# A nanobody on the *Vagococcus* protease Prp, side chain by side chain

## The surface under the binder

The binder, a nanobody, covers a mixed patch of the ribosomal processing cysteine protease Prp from *Vagococcus*: helix residues, short stretches of strand and the loops beside them. Greasy side chains lie next to polar ones, so both shape and hydrogen bonding matter. No laboratory measurements stand behind this account; the structures and the effects on binding are all computed predictions.

Target, Prp: MIIANFKEANNRYTFSITGHANFDDIGKDIVCAAVSVLTTAIVNEVNRFGVMHENNDESISFSFIAVQTSQSPTDCHLYRLYEMLKENLQEIERQYPENMKVVLE

Starting nanobody: QVQLQESGGGLVQAGGSLRLSCAVSGIISENAIMYWYRQAPGKQRELVAIIGPFGNTNYADSAKGRFTISRDNTKNTVYLQMDNLKPEDTAVYYCNAFLALRNYWGQGTQVTVSS

A model of the two together, with the target as the first chain:
């Protein structure tokens, strides 16, 4: 099962993802492929806005501070990327509930 | 089946340059997030550089301005150009790939920078 975690506290937004879908064999697993493409695309974009992601052997994560009422283009983009990742992973969870779980903290 | 093989390490005098290579097989490195890490004796492994699927790059502060990560997609190979080397750059350098929620590691290549 893939577990994605979204934590929001004190204007800090934290994402982490770990595990495997176990939907099919490696190289044929459409659930792993979908989650990986989405995660990689978002991670690359947050890196362009100055947020360095972490690769901890078993997980990918990133964290940033953004004020939602801010007029800062960077804060707006980071928050939008975080929300887009969450909403699309929740859609994958709805379609493959045995292979994907989204945890909101 | 996925293999990452580092090469290009060795002994170099301070101020010199080295180019490390990471030959990738079993995955297409263009689709992965590719990393260089290093680990000096008695220290924790540290990030050096990142190159993403669309070629965007990021560097640790210790590498900025001296090191350049790049990729040759026709050879499925990732490079780390290291210039103005210092004794503190002495470490085992590791190539790492993240693709399909999996991490793949090379065995490392030794870089030794003498005074």
């Amino acid at each position: 099962m893939i577990i994605a975690n979204f934590k929001e506290a004190n204007n800090r937004y934290t994402f982490s993802i770990t595990g495997h879908a176990n939907f099919d064999d490696i190289g044929k697993d459409i659930v792993c492929a979908a989650v990986s493409v989405l995660t990689t695309a978002i991670v690359n974009e947050v890196n362009r806005f100055g947020v360095m992601h972490e690769n901890n052997d078993e997980s990918i994560s990133f964290s940033f501070i953004a004020v939602q009422t801010s007029q800062s283009p960077t804060d707006c983009h980071l928050y939008r990327l975080y929300e887009m990742l969450k909403e699309n992973l929740q859609e994958i969870e709805r379609q493959y509930p045995e292979n994907m779980k989204v945890v909101l903290e | 089946q996925v293999q990452l093989q580092e090469s290009g390490g060795g002994l170099v005098q301070a101020g010199g340059s080295l180019r490390l290579s990471c030959a990738v097989s079993g995955i297409i490195s263009e689709n992965a997030i590719m990393y260089w890490y290093r680990q000096a004796p008695g220290k924790q492994r540290e990030l050096v550089a990142i190159i993403g699927p669309f070629g965007n790059t990021n560097y640790a502060d210790s590498a900025k301005g001296r090191f350049t990560i790049s990729r040759d997609n026709t050879k499925n190979t990732v490079y780390l150009q290291m210039d103005n080397l210092k004794p503190e750059d002495t470490a085992v350098y590791y190539c790492n790939a993240f693709l399909a929620l999996r991490n793949y590691w090379g065995q490392g290549t030794q870089v030794t920078v003498s005074s």

Residues are numbered sequentially along each chain. On the target, the helices contribute Val35, Ser36, Thr40 and Asn44, the strands Ile2, Asn55 and Ile60, and the loops His20, Ile26, Met52, His53 and Asp57. The binder meets them with its three variable loops and a few framework residues.

Each variant is compared with the parent, the best design so far. Only a variant predicted to bind better replaces it.

## Edges of the second and third loops

The first variant combines phenylalanine 54 to leucine, phenylalanine 98 to methionine and arginine 102 to serine. In the parent, Phe54 only grazes target Asn44, Phe98 rests against Ile60, and Arg102 covers His20 and Ile26. Applied together to this binder, the substitutions yield a predicted looser binder of the target. The model gives the new side chains no reliable placement. Loss of aromatic surface and of the long arginine may contribute, but the three effects cannot be separated.

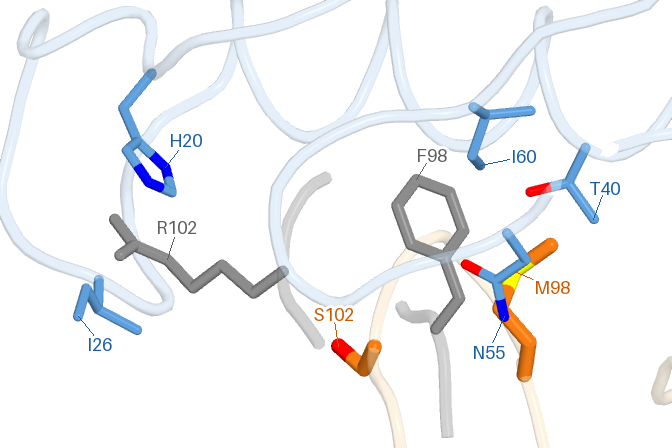
Close-up of phenylalanine 98 to methionine and arginine 102 to serine, with the old side chains gray, the new ones orange and target residues including His20, Ile26 and Ile60 blue. The close-ups each come from a single predicted structure, whose polar contacts are dashed; only those that persist from model to model count as bonds in the text.

The next variant joins phenylalanine 54 to serine, asparagine 56 to serine and asparagine 103 to aspartate. Phe54 and Asn56 have only light contacts around target Asn44, whereas Asn103 hydrogen-bonds to Asn55 and to the backbone of Asp57. Predicted target affinity versus the parent: lower. No new contacts can be assigned with confidence. Aspartate 103 would bring a negative charge close to the target's own Asp57, a plausible but unisolated cause.

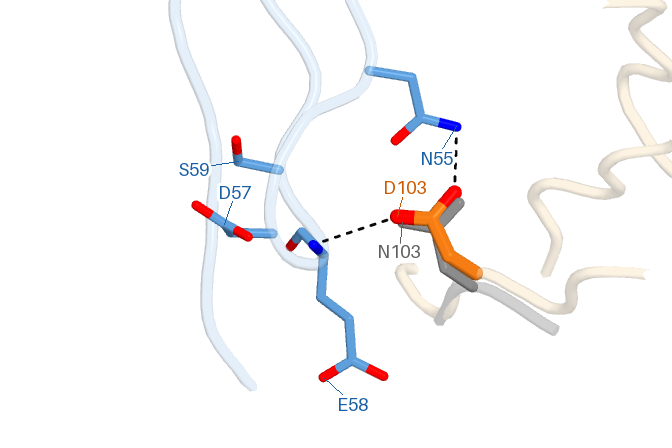
Close-up of asparagine 103 to aspartate, with target residues Asn55 and Asp57 among those drawn.

Asparagine 58 to phenylalanine stands alone. Asn58 lies against target Met52. Within the binder, this change is not predicted to alter affinity for the target. Phe58 still touches Met52 and no other residue, which may be why the extra aromatic surface brings no benefit here. The parent keeps Asn58.

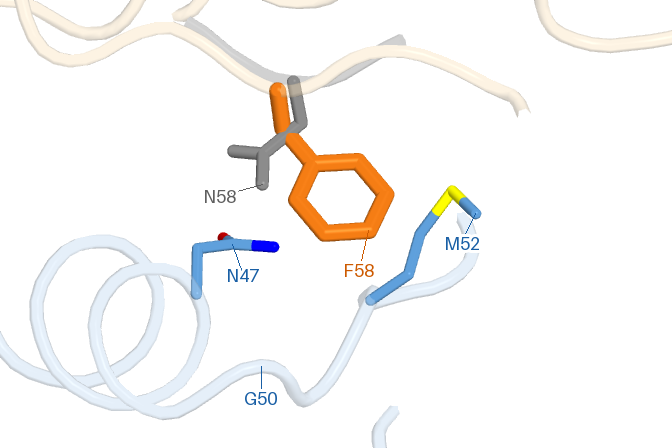
Close-up of asparagine 58 to phenylalanine, with target residues Asn47, Gly50 and Met52.

Another triple variant carries isoleucine 33 to glutamate, arginine 102 to histidine and asparagine 103 to arginine. Ile33 contacts target Thr40 and His53; Arg102 and Asn103 have the contacts already described. The modelled outcome is a loss of binding to the target. The new side chains have no dependable pose. Glutamate puts a charge where a greasy side chain sat, which may hurt, though any of the three could be responsible.

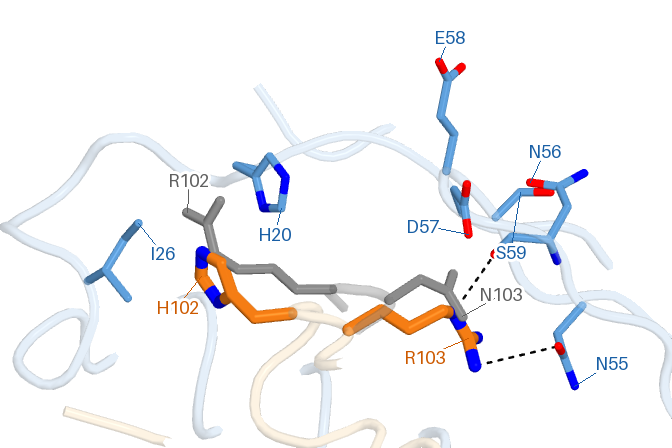
Close-up of asparagine 103 to arginine and arginine 102 to histidine, with target residues including His20, Ile26, Asn55 and Asp57.

## The third loop, from Ile60 to His20

Phenylalanine 98 to tryptophan is made by itself. Phe98 touches only Ile60 of the target. Relative to the parent, the substitution is predicted to strengthen the association with the target. Trp98 keeps Ile60 and adds Ser36 and Thr39, probably because its larger aromatic surface reaches more of the target. Trp98 is carried forward in the new parent.

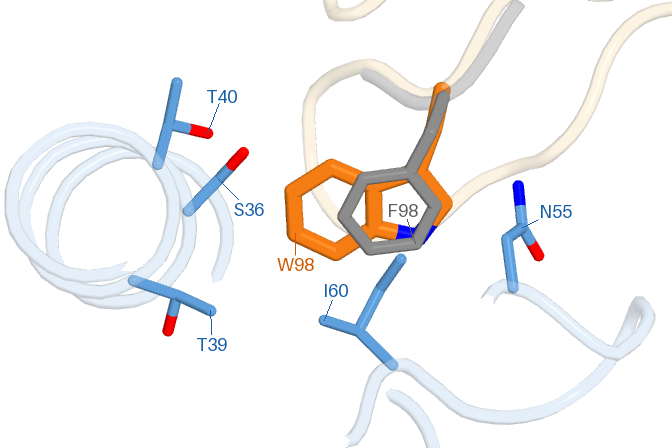
Close-up of phenylalanine 98 to tryptophan, with target residues including Ser36, Thr39 and Ile60.

The following variant changes asparagine 58 to threonine, arginine 102 to threonine and asparagine 103 to serine. In this parent, Asn58 touches target Asn47 and Met52, Arg102 hydrogen-bonds to His20 and also covers Ile26, and Asn103 holds Asn55 and Asp57. Scored against the parent, the variant's predicted binding is judged worse. Thr58 keeps only Met52, Thr102 has a faint contact with His20, and Ser103 touches Asp57 without the former hydrogen bonds. Asn56 gains a hydrogen bond to the backbone of Asn44, evidently too little to compensate. Shorter side chains are a likely common cause.

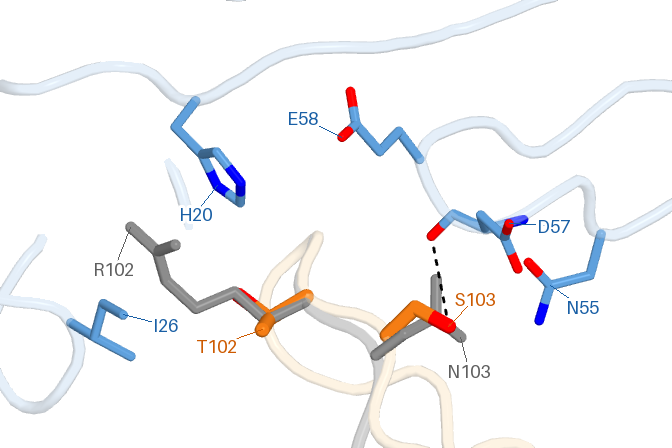
Close-up of asparagine 103 to serine and arginine 102 to threonine, with target residues including His20, Ile26, Asn55 and Asp57.

## Tyr35, the second loop and Leu101

Here tyrosine 35 to leucine, isoleucine 50 to glutamine and alanine 100 to asparagine come together. Tyr35 hydrogen-bonds to target His53 and lies against Asn55; Ile50 covers Met52 and His53; the backbone of Ala100 hydrogen-bonds to Ser36. Applied to this binder, the trio yields a far looser predicted binder of the target. No trustworthy new contacts emerge. Leucine cannot replace tyrosine's hydrogen bond, and glutamine is more polar than isoleucine; either could matter.

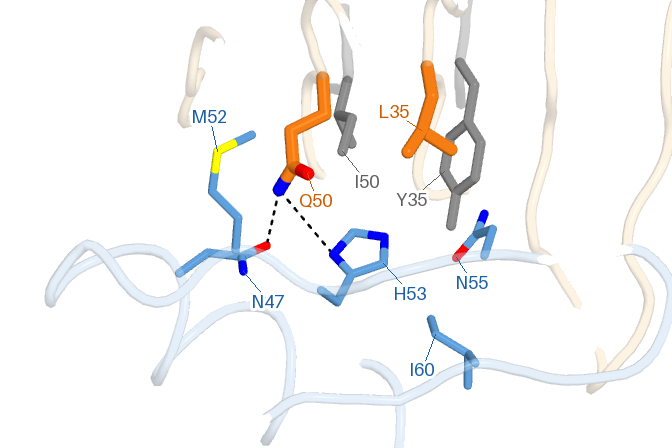
Close-up of isoleucine 50 to glutamine and tyrosine 35 to leucine, with target residues including Met52, His53 and Asn55.

Glycine 52 to serine is tested singly. Gly52 has no steady contact with the target. Predicted target affinity versus the parent: similar. Ser52 comes only lightly against Asn44, which fits the absence of a clear effect. Gly52 remains in the parent.

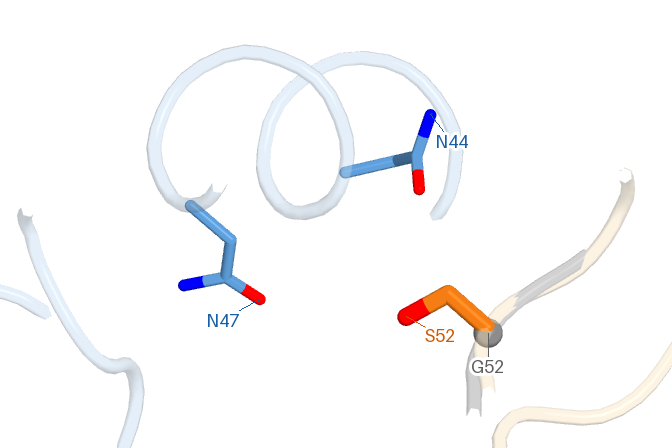
Close-up of glycine 52 to serine, with target residues Asn44 and Asn47.

Leucine 101 to tyrosine alters a residue that touches target Ile2, Cys32, Val35 and Ser36. Within the binder, this single change is predicted to decrease affinity for the target greatly. The tyrosine has no reliable modelled position. Its greater bulk and its polar hydroxyl may both suit this largely greasy site poorly.

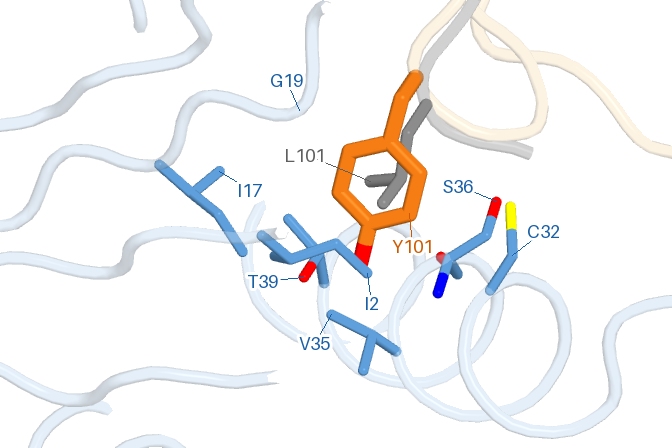
Close-up of leucine 101 to tyrosine, with target residues including Ile2, Cys32, Val35 and Ser36.

Isoleucine 50 to threonine addresses the residue over target Met52 and His53. The predicted outcome is a loss of binding to the target. Thr50 keeps His53 but gives up Met52, as might be expected of a smaller, more polar side chain. Neighbors shift too: Phe54 gains Ala41, while Asn56 loses its hydrogen bond to Asn44 and Leu101 loses Ser36.

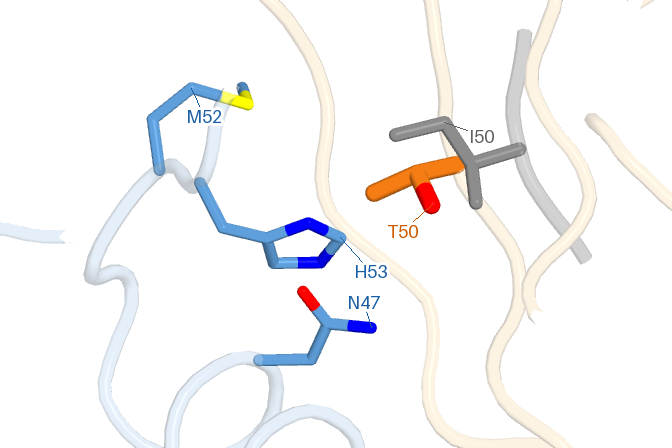
Close-up of isoleucine 50 to threonine, with target residues Asn47, Met52 and His53.

## The second loop on the helix residues

Glycine 52 to serine and asparagine 58 to phenylalanine now appear together, along with alanine 100 to glycine. Before the change, Gly52 makes no steady contact, Asn58 touches target Asn47 and Met52, and the backbone of Ala100 hydrogen-bonds to Ser36. Relative to the parent, the combination is predicted to strengthen the association with the target greatly. Ser52 hydrogen-bonds to Asn44, Phe58 adds Arg48, and Gly100 keeps the backbone hydrogen bond. Phe54, itself unchanged, now covers Thr40, Ala41 and Asn44. The first two substitutions were each neutral alone in earlier parents, so cooperation is possible, but glycine 100 has no separate test. All three are carried forward.

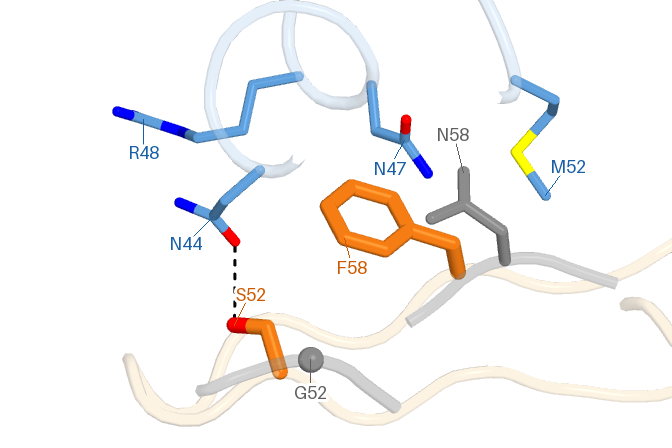
Close-up of asparagine 58 to phenylalanine and glycine 52 to serine, with target residues Asn44, Asn47, Arg48 and Met52.

Serine 52 to alanine removes the hydroxyl that now hydrogen-bonds to target Asn44. Scored against the parent, this variant's predicted binding is judged far worse. Ala52 only grazes Asn44, and Phe54 loses Thr40, Ala41 and Asn44, despite a new hydrogen bond from Asn56 to Arg48. The missing hydroxyl probably unsettles the neighboring loop contacts as well as its own.

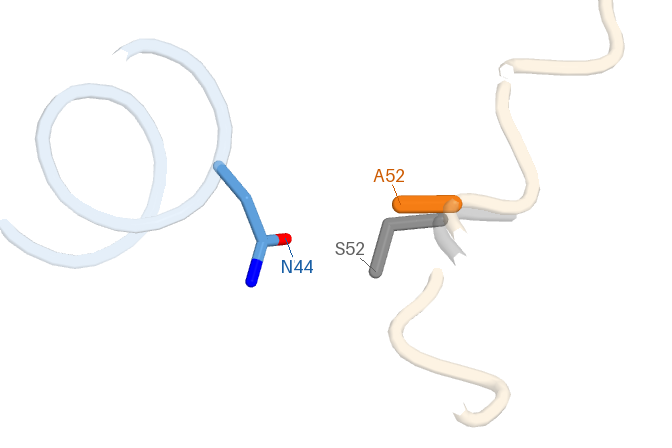
Close-up of serine 52 to alanine, with target residue Asn44.

Next come proline 53 to asparagine, asparagine 56 to glycine and phenylalanine 58 back to asparagine. Pro53 touches target Thr40, Asn56 hydrogen-bonds to Asn44, and Phe58 spans Asn47, Arg48 and Met52. Applied to this binder, the set yields a far looser predicted binder of the target. Asn53 gains a hydrogen bond to Asn44, but Gly56 touches nothing steadily and Asn58 keeps only Met52. Ser52 loses its hydrogen bond, and Phe54 loses Thr40 and Ala41. The lost side-chain surface is a reasonable explanation for the group, not for any one member.

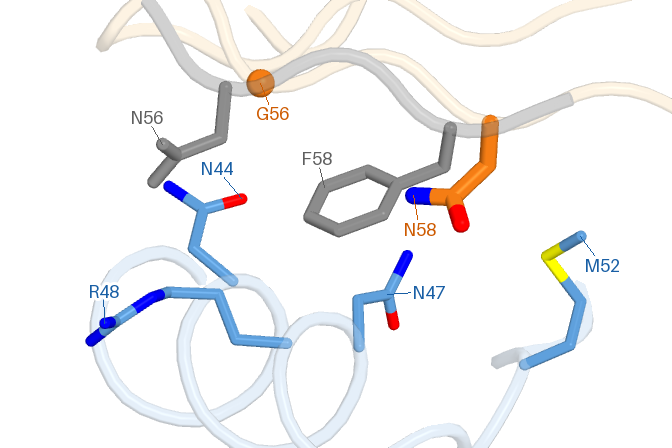
Close-up of phenylalanine 58 to asparagine and asparagine 56 to glycine, with target residues Asn44, Asn47, Arg48 and Met52.

## The first loop and its neighbors

This variant combines isoleucine 33 to methionine, tyrosine 35 to leucine and arginine 102 to serine. Ile33 touches target Thr40 and His53, Tyr35 hydrogen-bonds to His53 and lies against Asn55, and Arg102 covers His20 and Ile26. Predicted target affinity versus the parent: far lower. The new contacts cannot be resolved. Loss of tyrosine's hydrogen bond and arginine's reach may both contribute; methionine's share is unknown.

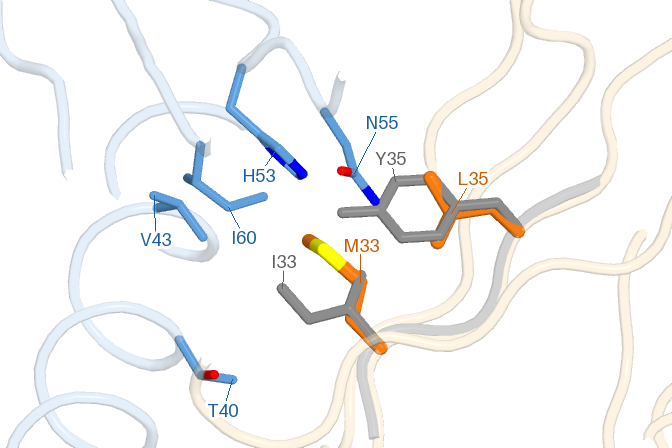
Close-up of isoleucine 33 to methionine and tyrosine 35 to leucine, with the variant laid onto the earlier design's pose and target residues including Thr40, His53 and Asn55.

Phenylalanine 54 to glycine removes the side chain over target Thr40, Ala41 and Asn44. Within the binder, this change is predicted to decrease affinity for the target. Gly54 has no steady contact, and a new hydrogen bond from Asn56 to Arg48 does not make up the difference. Losing the aromatic surface is the simplest explanation.

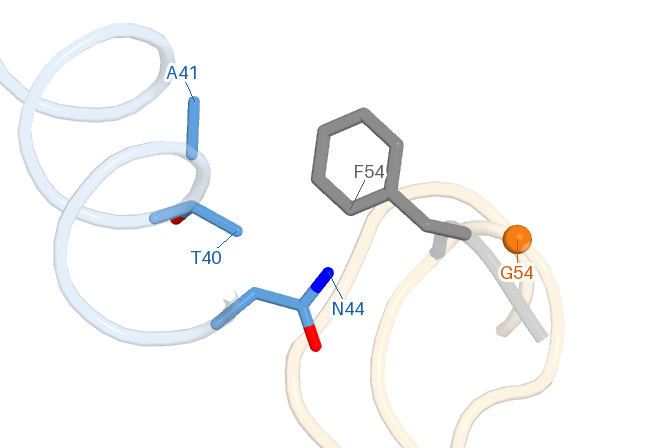
Close-up of phenylalanine 54 to glycine, with target residues Thr40, Ala41 and Asn44.

Tyrosine 35 to phenylalanine keeps the ring but drops the hydroxyl that bonds to target His53. The modelled outcome is a large loss of binding to the target. Although Phe35 has no confident placement, so small an edit suggests that the hydroxyl itself matters.

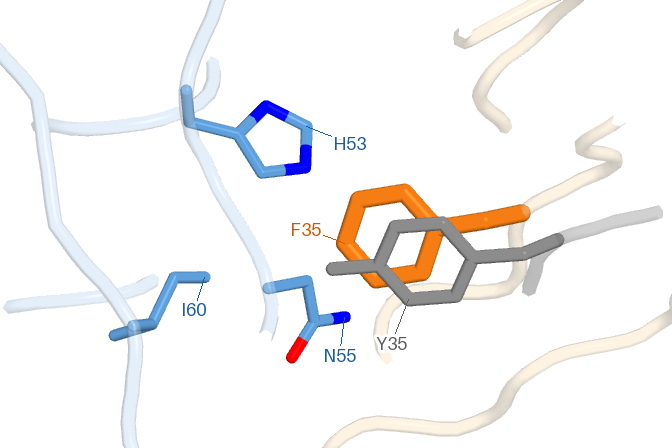
Close-up of tyrosine 35 to phenylalanine, with target residues His53, Asn55 and Ile60.

Phenylalanine 54 to histidine returns to the side chain over target Thr40, Ala41 and Asn44. Relative to the parent, it is predicted to weaken the association with the target. His54 finds no steady contact, and Ile33 loses His53. Histidine is aromatic but smaller and more polar, so a ring alone appears insufficient.

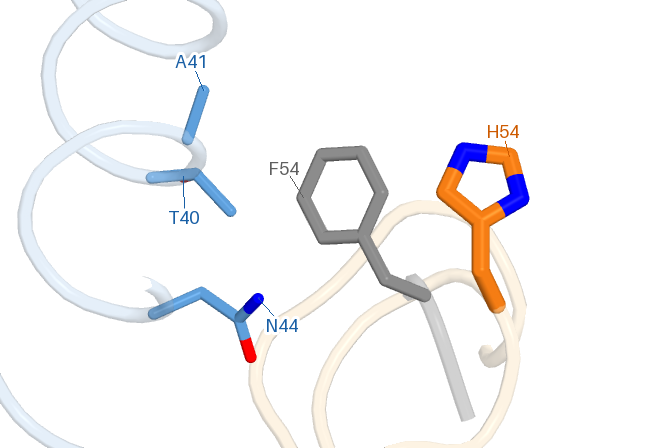
Close-up of phenylalanine 54 to histidine, with target residues Thr40, Ala41 and Asn44.

Phenylalanine 54 to isoleucine is joined by asparagine 56 to leucine and asparagine 96 to glutamine. Phe54 has the same three contacts, Asn56 hydrogen-bonds to target Asn44, and Asn96 hydrogen-bonds to Asn55. Scored against the parent, the variant's predicted binding is judged far worse. Ile54 and Gln96 make only slight contacts, while Leu56 moves to Arg48. Tyr35 gains a hydrogen bond to Asn55, but Ser52 and Trp105 lose theirs to Asn44 and Asp57. Leucine cannot replace the hydrogen bond of Asn56, one likely part of a shared loss.

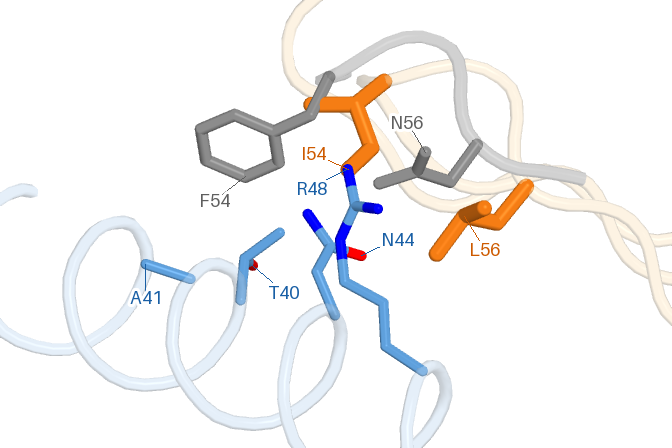
Close-up of phenylalanine 54 to isoleucine and asparagine 56 to leucine, with target residues Thr40, Ala41, Asn44 and Arg48.

## The complete interface

The overall best design carries serine 52, phenylalanine 58, tryptophan 98 and glycine 100. It is predicted to bind far better than the starting nanobody, with moderate confidence in the modelled interface.

Final nanobody: QVQLQESGGGLVQAGGSLRLSCAVSGIISENAIMYWYRQAPGKQRELVAIISPFGNTFYADSAKGRFTISRDNTKNTVYLQMDNLKPEDTAVYYCNAWLGLRNYWGQGTQVTVSS

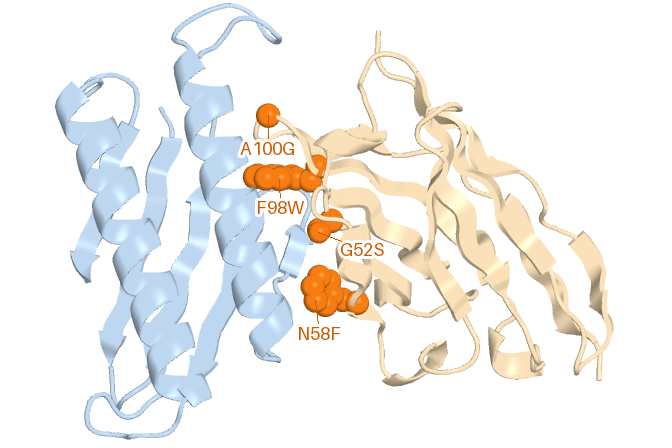
The whole final complex, with the target pale blue, the binder pale orange and the side chains that differ from the start shown as orange spheres.

## What this target wants from a binder

The predictions favor a broad aromatic side chain at binder position 98, where tryptophan reaches target Ser36, Thr39 and Ile60. They favor phenylalanine at 54 over glycine or histidine, once the loop places it on Thr40, Ala41 and Asn44. Phenylalanine at 58 looks useful alongside Ser52, though it is neutral alone in the starting design.

Hydrogen bonding needs equal care. The predictions favor keeping the hydroxyls of Tyr35, facing His53, and of Ser52, facing Asn44 in the final setting. Asn56, Asn96 and Asn103 also look worth keeping, but their replacements were tested only in groups. At 103, aspartate, arginine and serine all appear in weaker variants, so charge alone does not explain the preference.

Greasy, well-fitted side chains suit positions 50 and 101: isoleucine over Met52 and His53, and leucine among Ile2, Cys32, Val35 and Ser36. The predictions advise against threonine at 50 and tyrosine at 101. Keeping Ile33 and the long Arg102 is prudent, though neither has been isolated. Glycine at 100 is compatible with the best design, but its own contribution remains unknown.